# Designing a minibinder against a tRNA ligase B5 domain

The target is the B5 domain of the phenylalanine--tRNA ligase beta subunit from Lactiplantibacillus plantarum.

Target sequence: VQPTTVTIDLARINHVLGTELSLDTVSDIFKRLDFPTVVANETFTVTVPSRRWDIHIPADLIEEIARLYGYDNLPA

Starting binder: SARRRRRRRLRLRFLRRRLRRLIALAREYGFGDELAHYLDASDEEFDAHRAEVFDYLREHREEFAAFLEANGLSVEEFDRLLREQ

Predicted structure:
């Protein structure tokens, strides 16, 4: 079973969530998940372990970001 | 409020995606045939039957957990999904 690599840029994360999260805030979230992450040009390349059957595409990463950032913290 | 409605819509979108992912995964391995028709359902139809999907998953929890464990897949994420109803 092999890990999945998912790429997503900061602008898309903030667009979907309606937030203005920093690169550091998002990087910290991926670190808390133990997902190895490389950042270049405000784009995250994230390695997701195969045990996470629920994470395969950029939208799945946005879901985890929302969960760990806190749904109560999302703007209107 | 607008904030509460936005959060609810996001949670529903995330929930549908995660449920469909689980169903598709089970189907790939020859399991969960009773949920198969939800893979191509509209979001509206899926939402109308979401309780039935959760009832099935809870009724068959041990079978799904054993399937996930046997394939090196997270049971914790499955249990988290069941709690989000």
């Amino acid at each position: 079973v092999q890990p999945t690599t998912v790429t997503i840029d900061l602008a898309r994360i903030n667009h979907v969530l309606g937030t203005e999260l920093s690169l550091d805030t998002v990087s910290d979230i991926f670190k808390r998940l133990d997902f190895p992450t490389v950042v270049a040009n405000e784009t995250f390349t994230v390695t997701v372990p195969s045990r996470r059957w629920d994470i395969h595409i950029p939208a799945d990463l946005i879901e985890e970001i929302a969960r760990l950032y806190g749904y109560d913290n999302l703007p209107a | 409020s607008a904030r509460r409605r936005r959060r609810r819509r996001l949670r529903l979108r995330f929930l549908r995606r995660r449920l469909r992912r689980l169903i598709a995964l089970a189907r790939e391995y020859g399991f969960g045939d009773e949920l198969a028709h939800y893979l191509d359902a509209s979001d509206e139809e899926f939402d109308a039957h979401r309780a039935e999907v959760f009832d099935y998953l809870r009724e068959h929890r041990e079978e799904f957990a054993a399937f996930l464990e046997a394939n090196g897949l997270s049971v914790e994420e499955f249990d988290r999904l069941l709690r989000e109803q």

All structures and binding effects described here are computed predictions, not laboratory measurements.

## Variant 1

Is the binder weaker or stronger with R5E+R6F+A51G?

Result: Neither, by prediction, so the starting binder remains the current lead. In binder helix 1, F6 gives up arginine's hydrogen bonds to the backbone of target V16 and L17, but rests against L17 and A76, which may compensate. Binder positions 5 and 51 make no lasting contact.

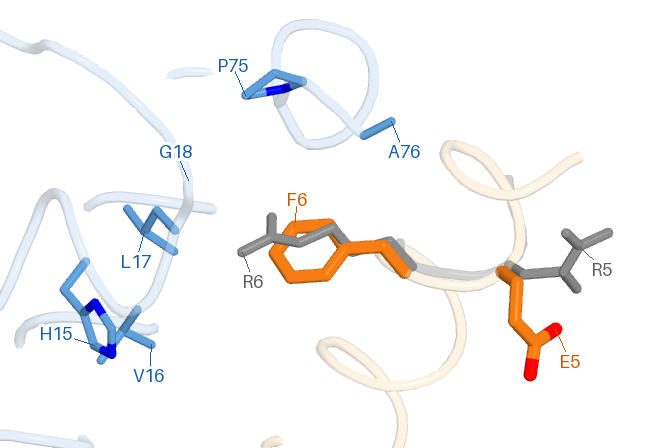
R6F and R5E with target V16, L17 and A76; old side chains are gray, new ones orange and target residues blue. Dashes in these pictures mark polar contacts in a single prediction; the description keeps to bonds found in a majority of the models.

## Variant 2

Is binding preserved in the R11I+F14H+L73D variant?

Result: No, predicted binding is slightly reduced. Binder I11 still meets target Y71. Binder H14 hydrogen-bonds to target E63 but loses I62 and Y71, while the binder's loop residue D73 keeps target W53 and loses R51. Reduced nonpolar packing may explain the dip.

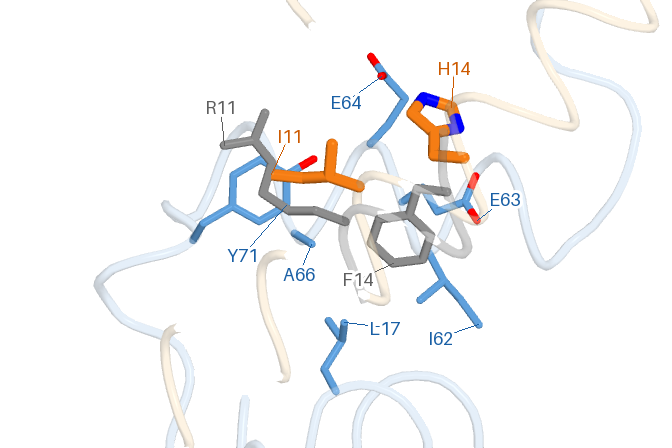
F14H and R11I with target I62, E63 and Y71.

## Variant 3

Will the target be bound less tightly after R11I+F14N?

Result: No, about equally tightly in the model. Binder N14 touches only target E63, while binder R13 and R17 gain salt bridges to target E63 and D60. These may offset the missing aromatic ring.

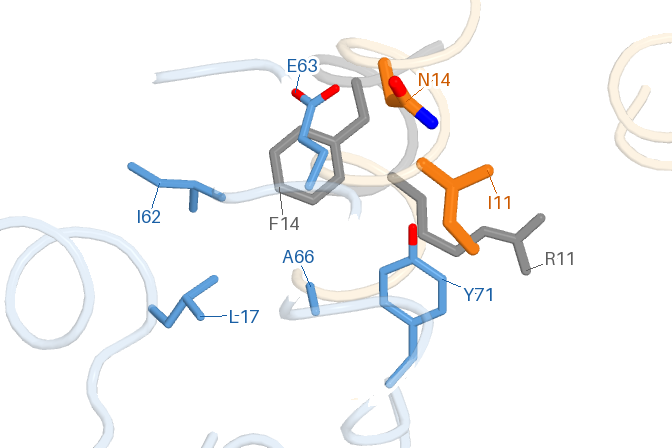
F14N and R11I with target I62, E63 and Y71.

## Variant 4

Does R3K+R6M+R17I make binding weaker or stronger?

Result: Far weaker, as modelled. Near the binder's N-terminus, K3 and M6 lose the arginines' hydrogen bonds to the target backbone. In helix 1, binder I17 only grazes target I57 and A59, where arginine makes firm contact. The losses may add up, but none is tested alone.

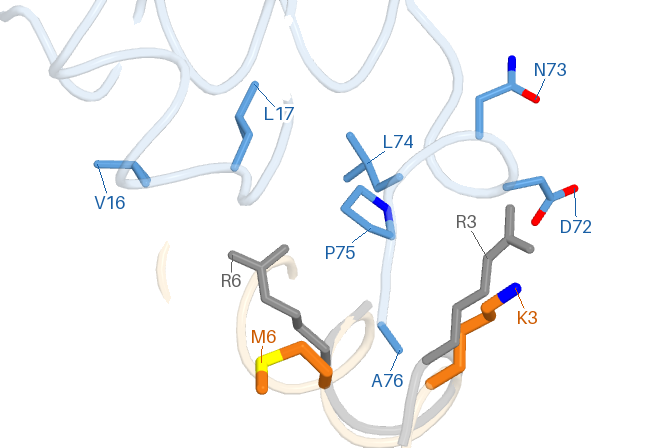
R6M and R3K with target V16, L17, D72 and L74.

## Variant 5

Does binding survive R21M+L25Y+E77W?

Result: No, predicted binding falls sharply, and the binder cannot be placed reliably. In the current lead, binder R21 makes polar bonds to target D54, H56 and D60, and all three replaced residues touch target W53. Removing those bonds while crowding W53 with larger rings is a plausible cause.

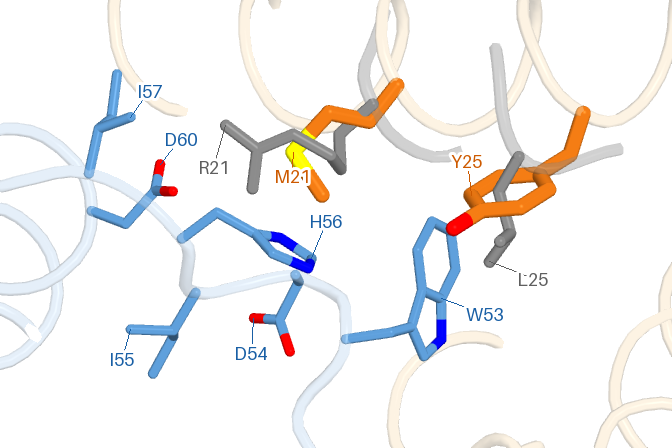
R21M and L25Y with target W53, D54, H56 and D60.

## Variant 6

Will Y29F+S74D+F78Y loosen the binder's hold?

Result: No, the computed hold is about the same. In the binder's loop, D74 keeps the main-chain hydrogen bonds to target R51 and W53 and adds a salt bridge to R51, without net benefit. Binder F29 and Y78 have little or no contact.

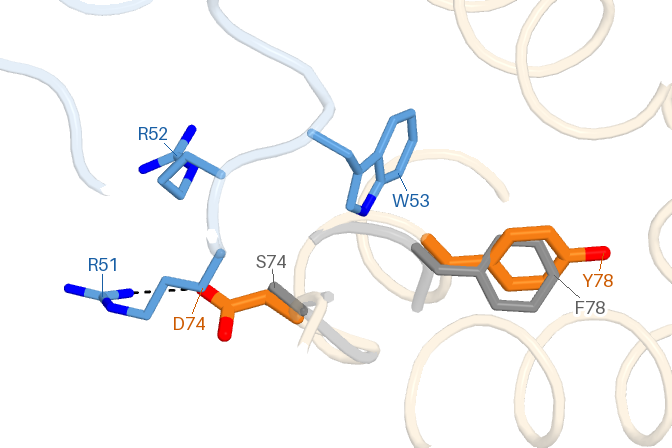
S74D and F78Y with target R51, R52 and W53.

## Variant 7

Weaker or stronger: the binder with L22W+L73H?

Result: Weaker, by prediction. Both new side chains still meet target W53, but binder H73 trades contact with target R51 for a hydrogen bond to the S50 backbone. Either the more polar loop residue or the extra bulk in helix 1 may suit this patch poorly.

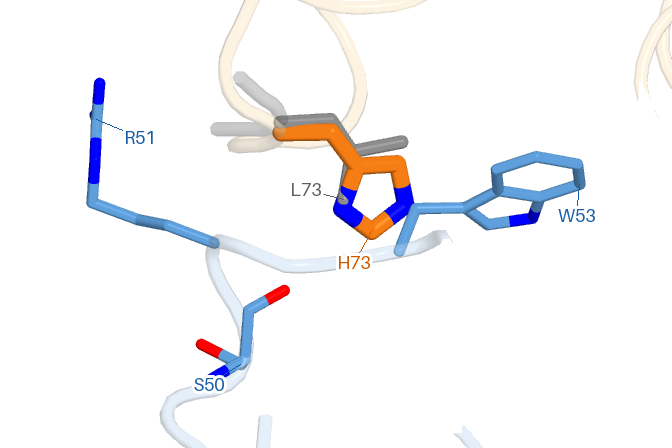
L73H with target S50, R51 and W53.

## Variant 8

Is binding preserved with L73I+S74D+R80A?

Result: No, it is predicted to drop greatly, with no dependable model of the complex. Variant 6 tolerates S74D, so suspicion falls on the others. Beta-branched isoleucine may fit poorly beside target W53, and alanine in binder helix 4 is probably too short to reach target R67.

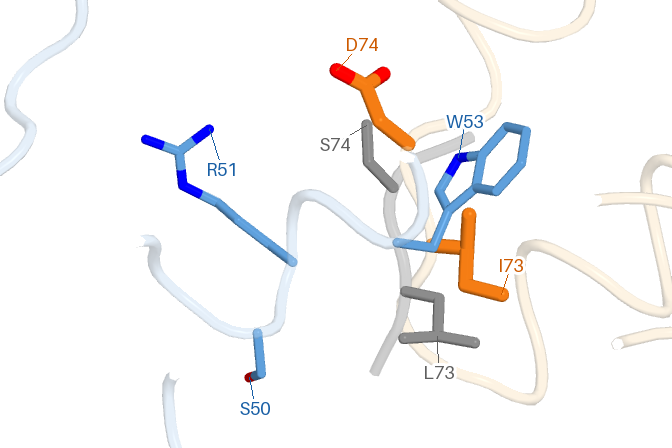
L73I and S74D with target S50, R51 and W53.

## Variant 9

Will the target be held less tightly after L73I+S74R+R80E?

Result: Yes, far less tightly in the prediction, and the binding geometry is uncertain. Like variant 8, this one combines L73I with removal of binder R80, so the two effects cannot be separated. Binder R74 might also repel target R51.

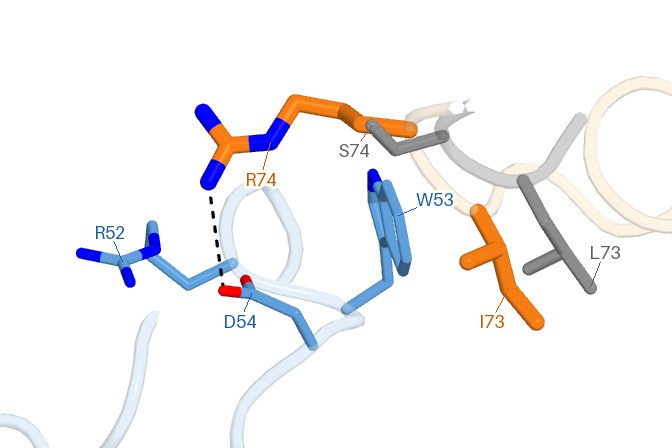
S74R and L73I with target R52, W53 and D54, the old binder superimposed on the new pose.

## Variant 10

Is the L73F+S74D binder weaker or stronger?

Result: Neither, as computed. Binder F73 touches target R51 and W53 just as leucine does, and binder D74 again pairs with R51. A flat, nonpolar ring appears compatible with this surface.

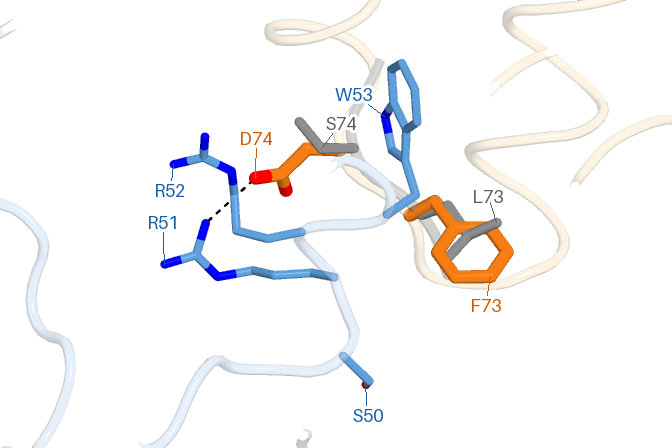
S74D and L73F with target R51 and W53.

## Variant 11

Does the R11W+R18M+L22W variant retain binding?

Result: No, predicted binding is greatly reduced, and no trustworthy placement emerges. Methionine cannot reproduce the salt bridge from binder R18 to target E63, and two tryptophans in helix 1 may crowd target Y71 and W53. Any of these could contribute.

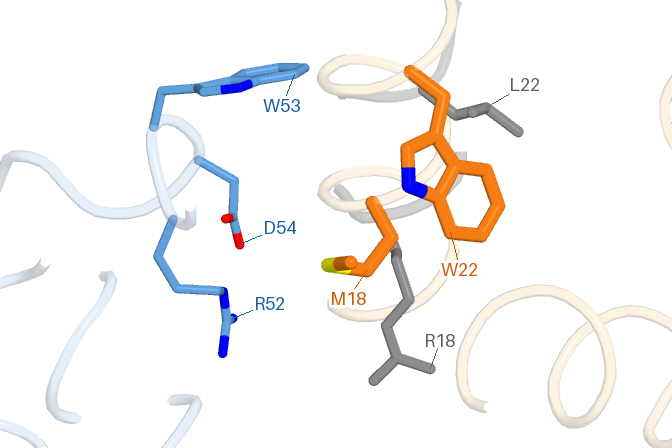
R18M and L22W with target R52, W53 and D54, the old binder superimposed on the new pose.

## Variant 12

Will the target be bound less tightly after R18K+L73F+E77P?

Result: No, more tightly in the model, and this becomes the current lead. In helix 1, binder K18 forms salt bridges to both target D54 and E63 and also touches W53. Binder F73 keeps leucine's contacts.

In helix 4, binder P77 still lies against target R52, W53 and D54. It gives up a salt bridge to R52 but removes a negative charge near target D54 and E64, and binder R80 now pairs with E64. Better charge matching is a likely explanation, though the substitutions share the credit.

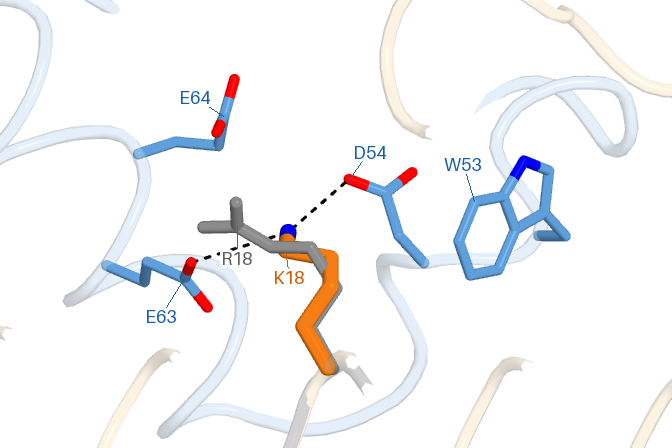
R18K with target W53, D54, E63 and E64.

## Variant 13

Does adding R6F+S74D weaken or strengthen the current lead?

Result: Neither, by prediction. Binder D74 gains its salt bridge to target R51, while binder F6 only brushes target V16 and binder R7 lets go of target D72. The gains and losses may cancel.

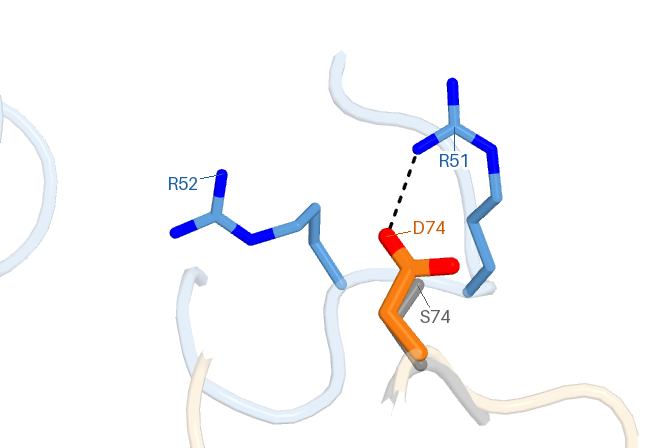
S74D with target R51 and R52.

## Variant 14

Is binding preserved in the R6W+R50V variant?

Result: No, modelled binding is reduced. Binder W6 lies against target L17, Y71 and L74 but loses the hydrogen bond to V16, and binder V50 in helix 3 has no lasting contact. Since phenylalanine at position 6 loses that bond harmlessly, the contacts do not clearly explain the decline.

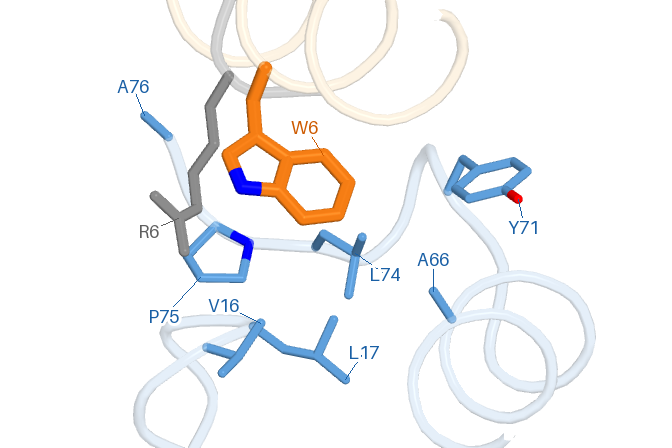
R6W with target V16, L17, Y71 and L74.

## Variant 15

Will R3N+F14M loosen binding?

Result: No, expected binding is about equal. Binder N3 shifts its hydrogen bonds from the backbone of target D72 and L74 to that of P75 and A76. Binder M14 keeps only target E63, again suggesting that the ring is dispensable.

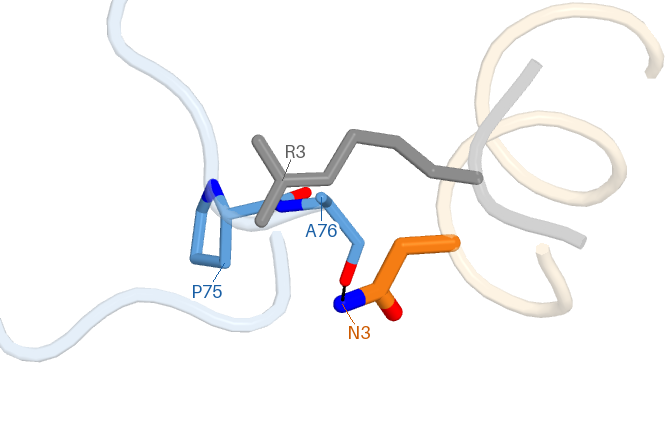
R3N with target P75 and A76, the old binder superimposed on the new pose.

## Variant 16

Weaker or stronger: the binder with R21K+F73Q+P77L?

Result: Far weaker, as predicted. Binder K21 keeps the salt bridge to target D60 but loses W53 and the hydrogen bonds to H56 and the D54 backbone. Binder Q73 loses target R51, while binder L77 keeps proline's partners. Charge alone may be insufficient at position 21, although the other substitutions could also matter.

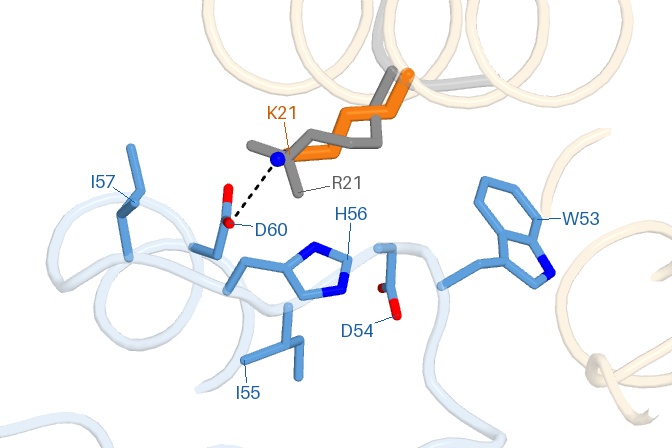
R21K with target W53, D54, H56 and D60.

## Variant 17

Is binding preserved with R21Q+S74D?

Result: Preserved and improved in the prediction, so both substitutions join the current lead. Binder Q21 touches target W53 and hydrogen-bonds to D60 and the D54 backbone, suggesting that a neutral amide can do arginine's job here. Binder D74 pairs with target R51. Earlier variants containing S74D bring no gain, which points toward R21Q without isolating it.

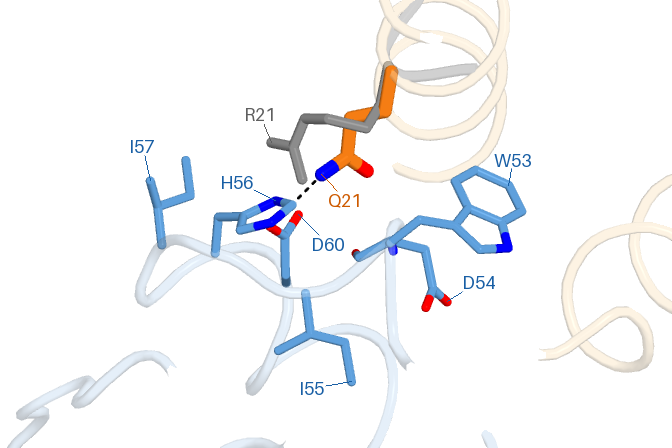
R21Q with target W53, D54, H56 and D60.

## Variant 18

Will the target be held less tightly after R6F+E62A?

Result: No, about equally tightly as computed. Binder F6 exchanges a hydrogen bond to target V16 for nonpolar contact with L17, L74 and A76, apparently an even trade. Binder position 62, in helix 3, does not consistently meet the target.

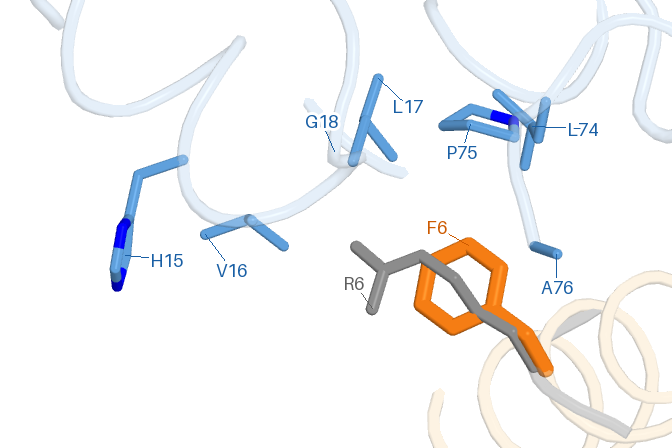
R6F with target V16, L17, L74 and A76.

## Variant 19

Is the binder weaker or stronger with R5S+R27K+V53I?

Result: Slightly stronger by prediction, and all three are kept. None of these positions, in binder helices 1 and 3, holds a lasting target contact before or after, so the contacts leave the small gain unexplained.

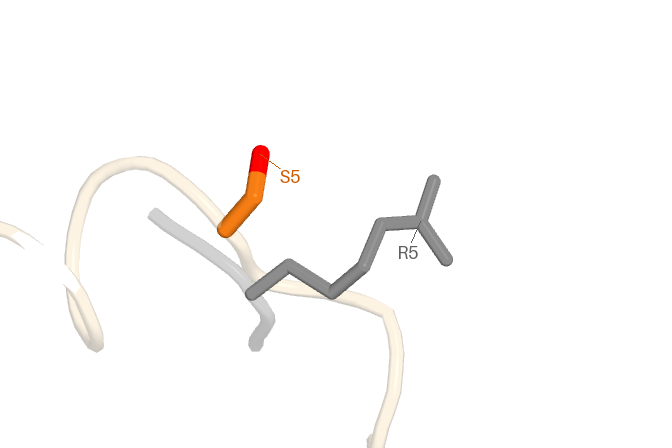
R5S, with no target residue near enough to draw.

## What the target wants from a binder

The best design overall is variant 19, which carries R5S+R18K+R21Q+R27K+V53I+L73F+S74D+E77P and is predicted to bind far better than the starting binder.

Final binder: SARRSRRRRLRLRFLRRKLRQLIALAKEYGFGDELAHYLDASDEEFDAHRAEIFDYLREHREEFAAFLEANGFDVEPFDRLLREQ

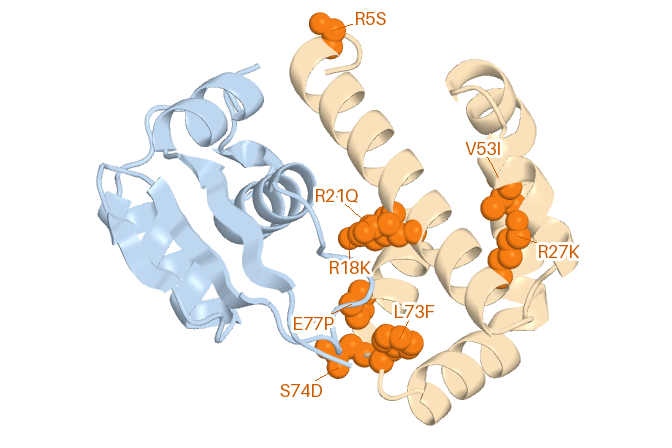
The final complex, with the target pale blue, the binder pale orange and side chains that differ from the start as orange spheres.

The predictions favor a nonpolar cradle for target W53, built from binder L22, L25, L68, F73 and P77. Leucine or phenylalanine suits position 73. The main chain of binder position 74 bonds to target R51 and W53, and aspartate there adds a salt bridge of uncertain value.

Facing the acidic target residues D54, D60, E63 and E64, the models favor positive side chains at binder positions 17, 18 and 80, a hydrogen-bonding glutamine at 21 and an uncharged proline at 77. Binder R11 and F14 cover target Y71, though these positions accept some alternatives, as do 3 and 6.

The predictions disfavor combinations that put larger aromatic rings at binder positions 22, 25 or 77, isoleucine or polar residues at 73, or tryptophan at 6. They also disfavor stripping the polar bonds from 18 or 21, or replacing R3, R6 and R17 together. Every variant combines substitutions, so these single-position preferences remain inferences.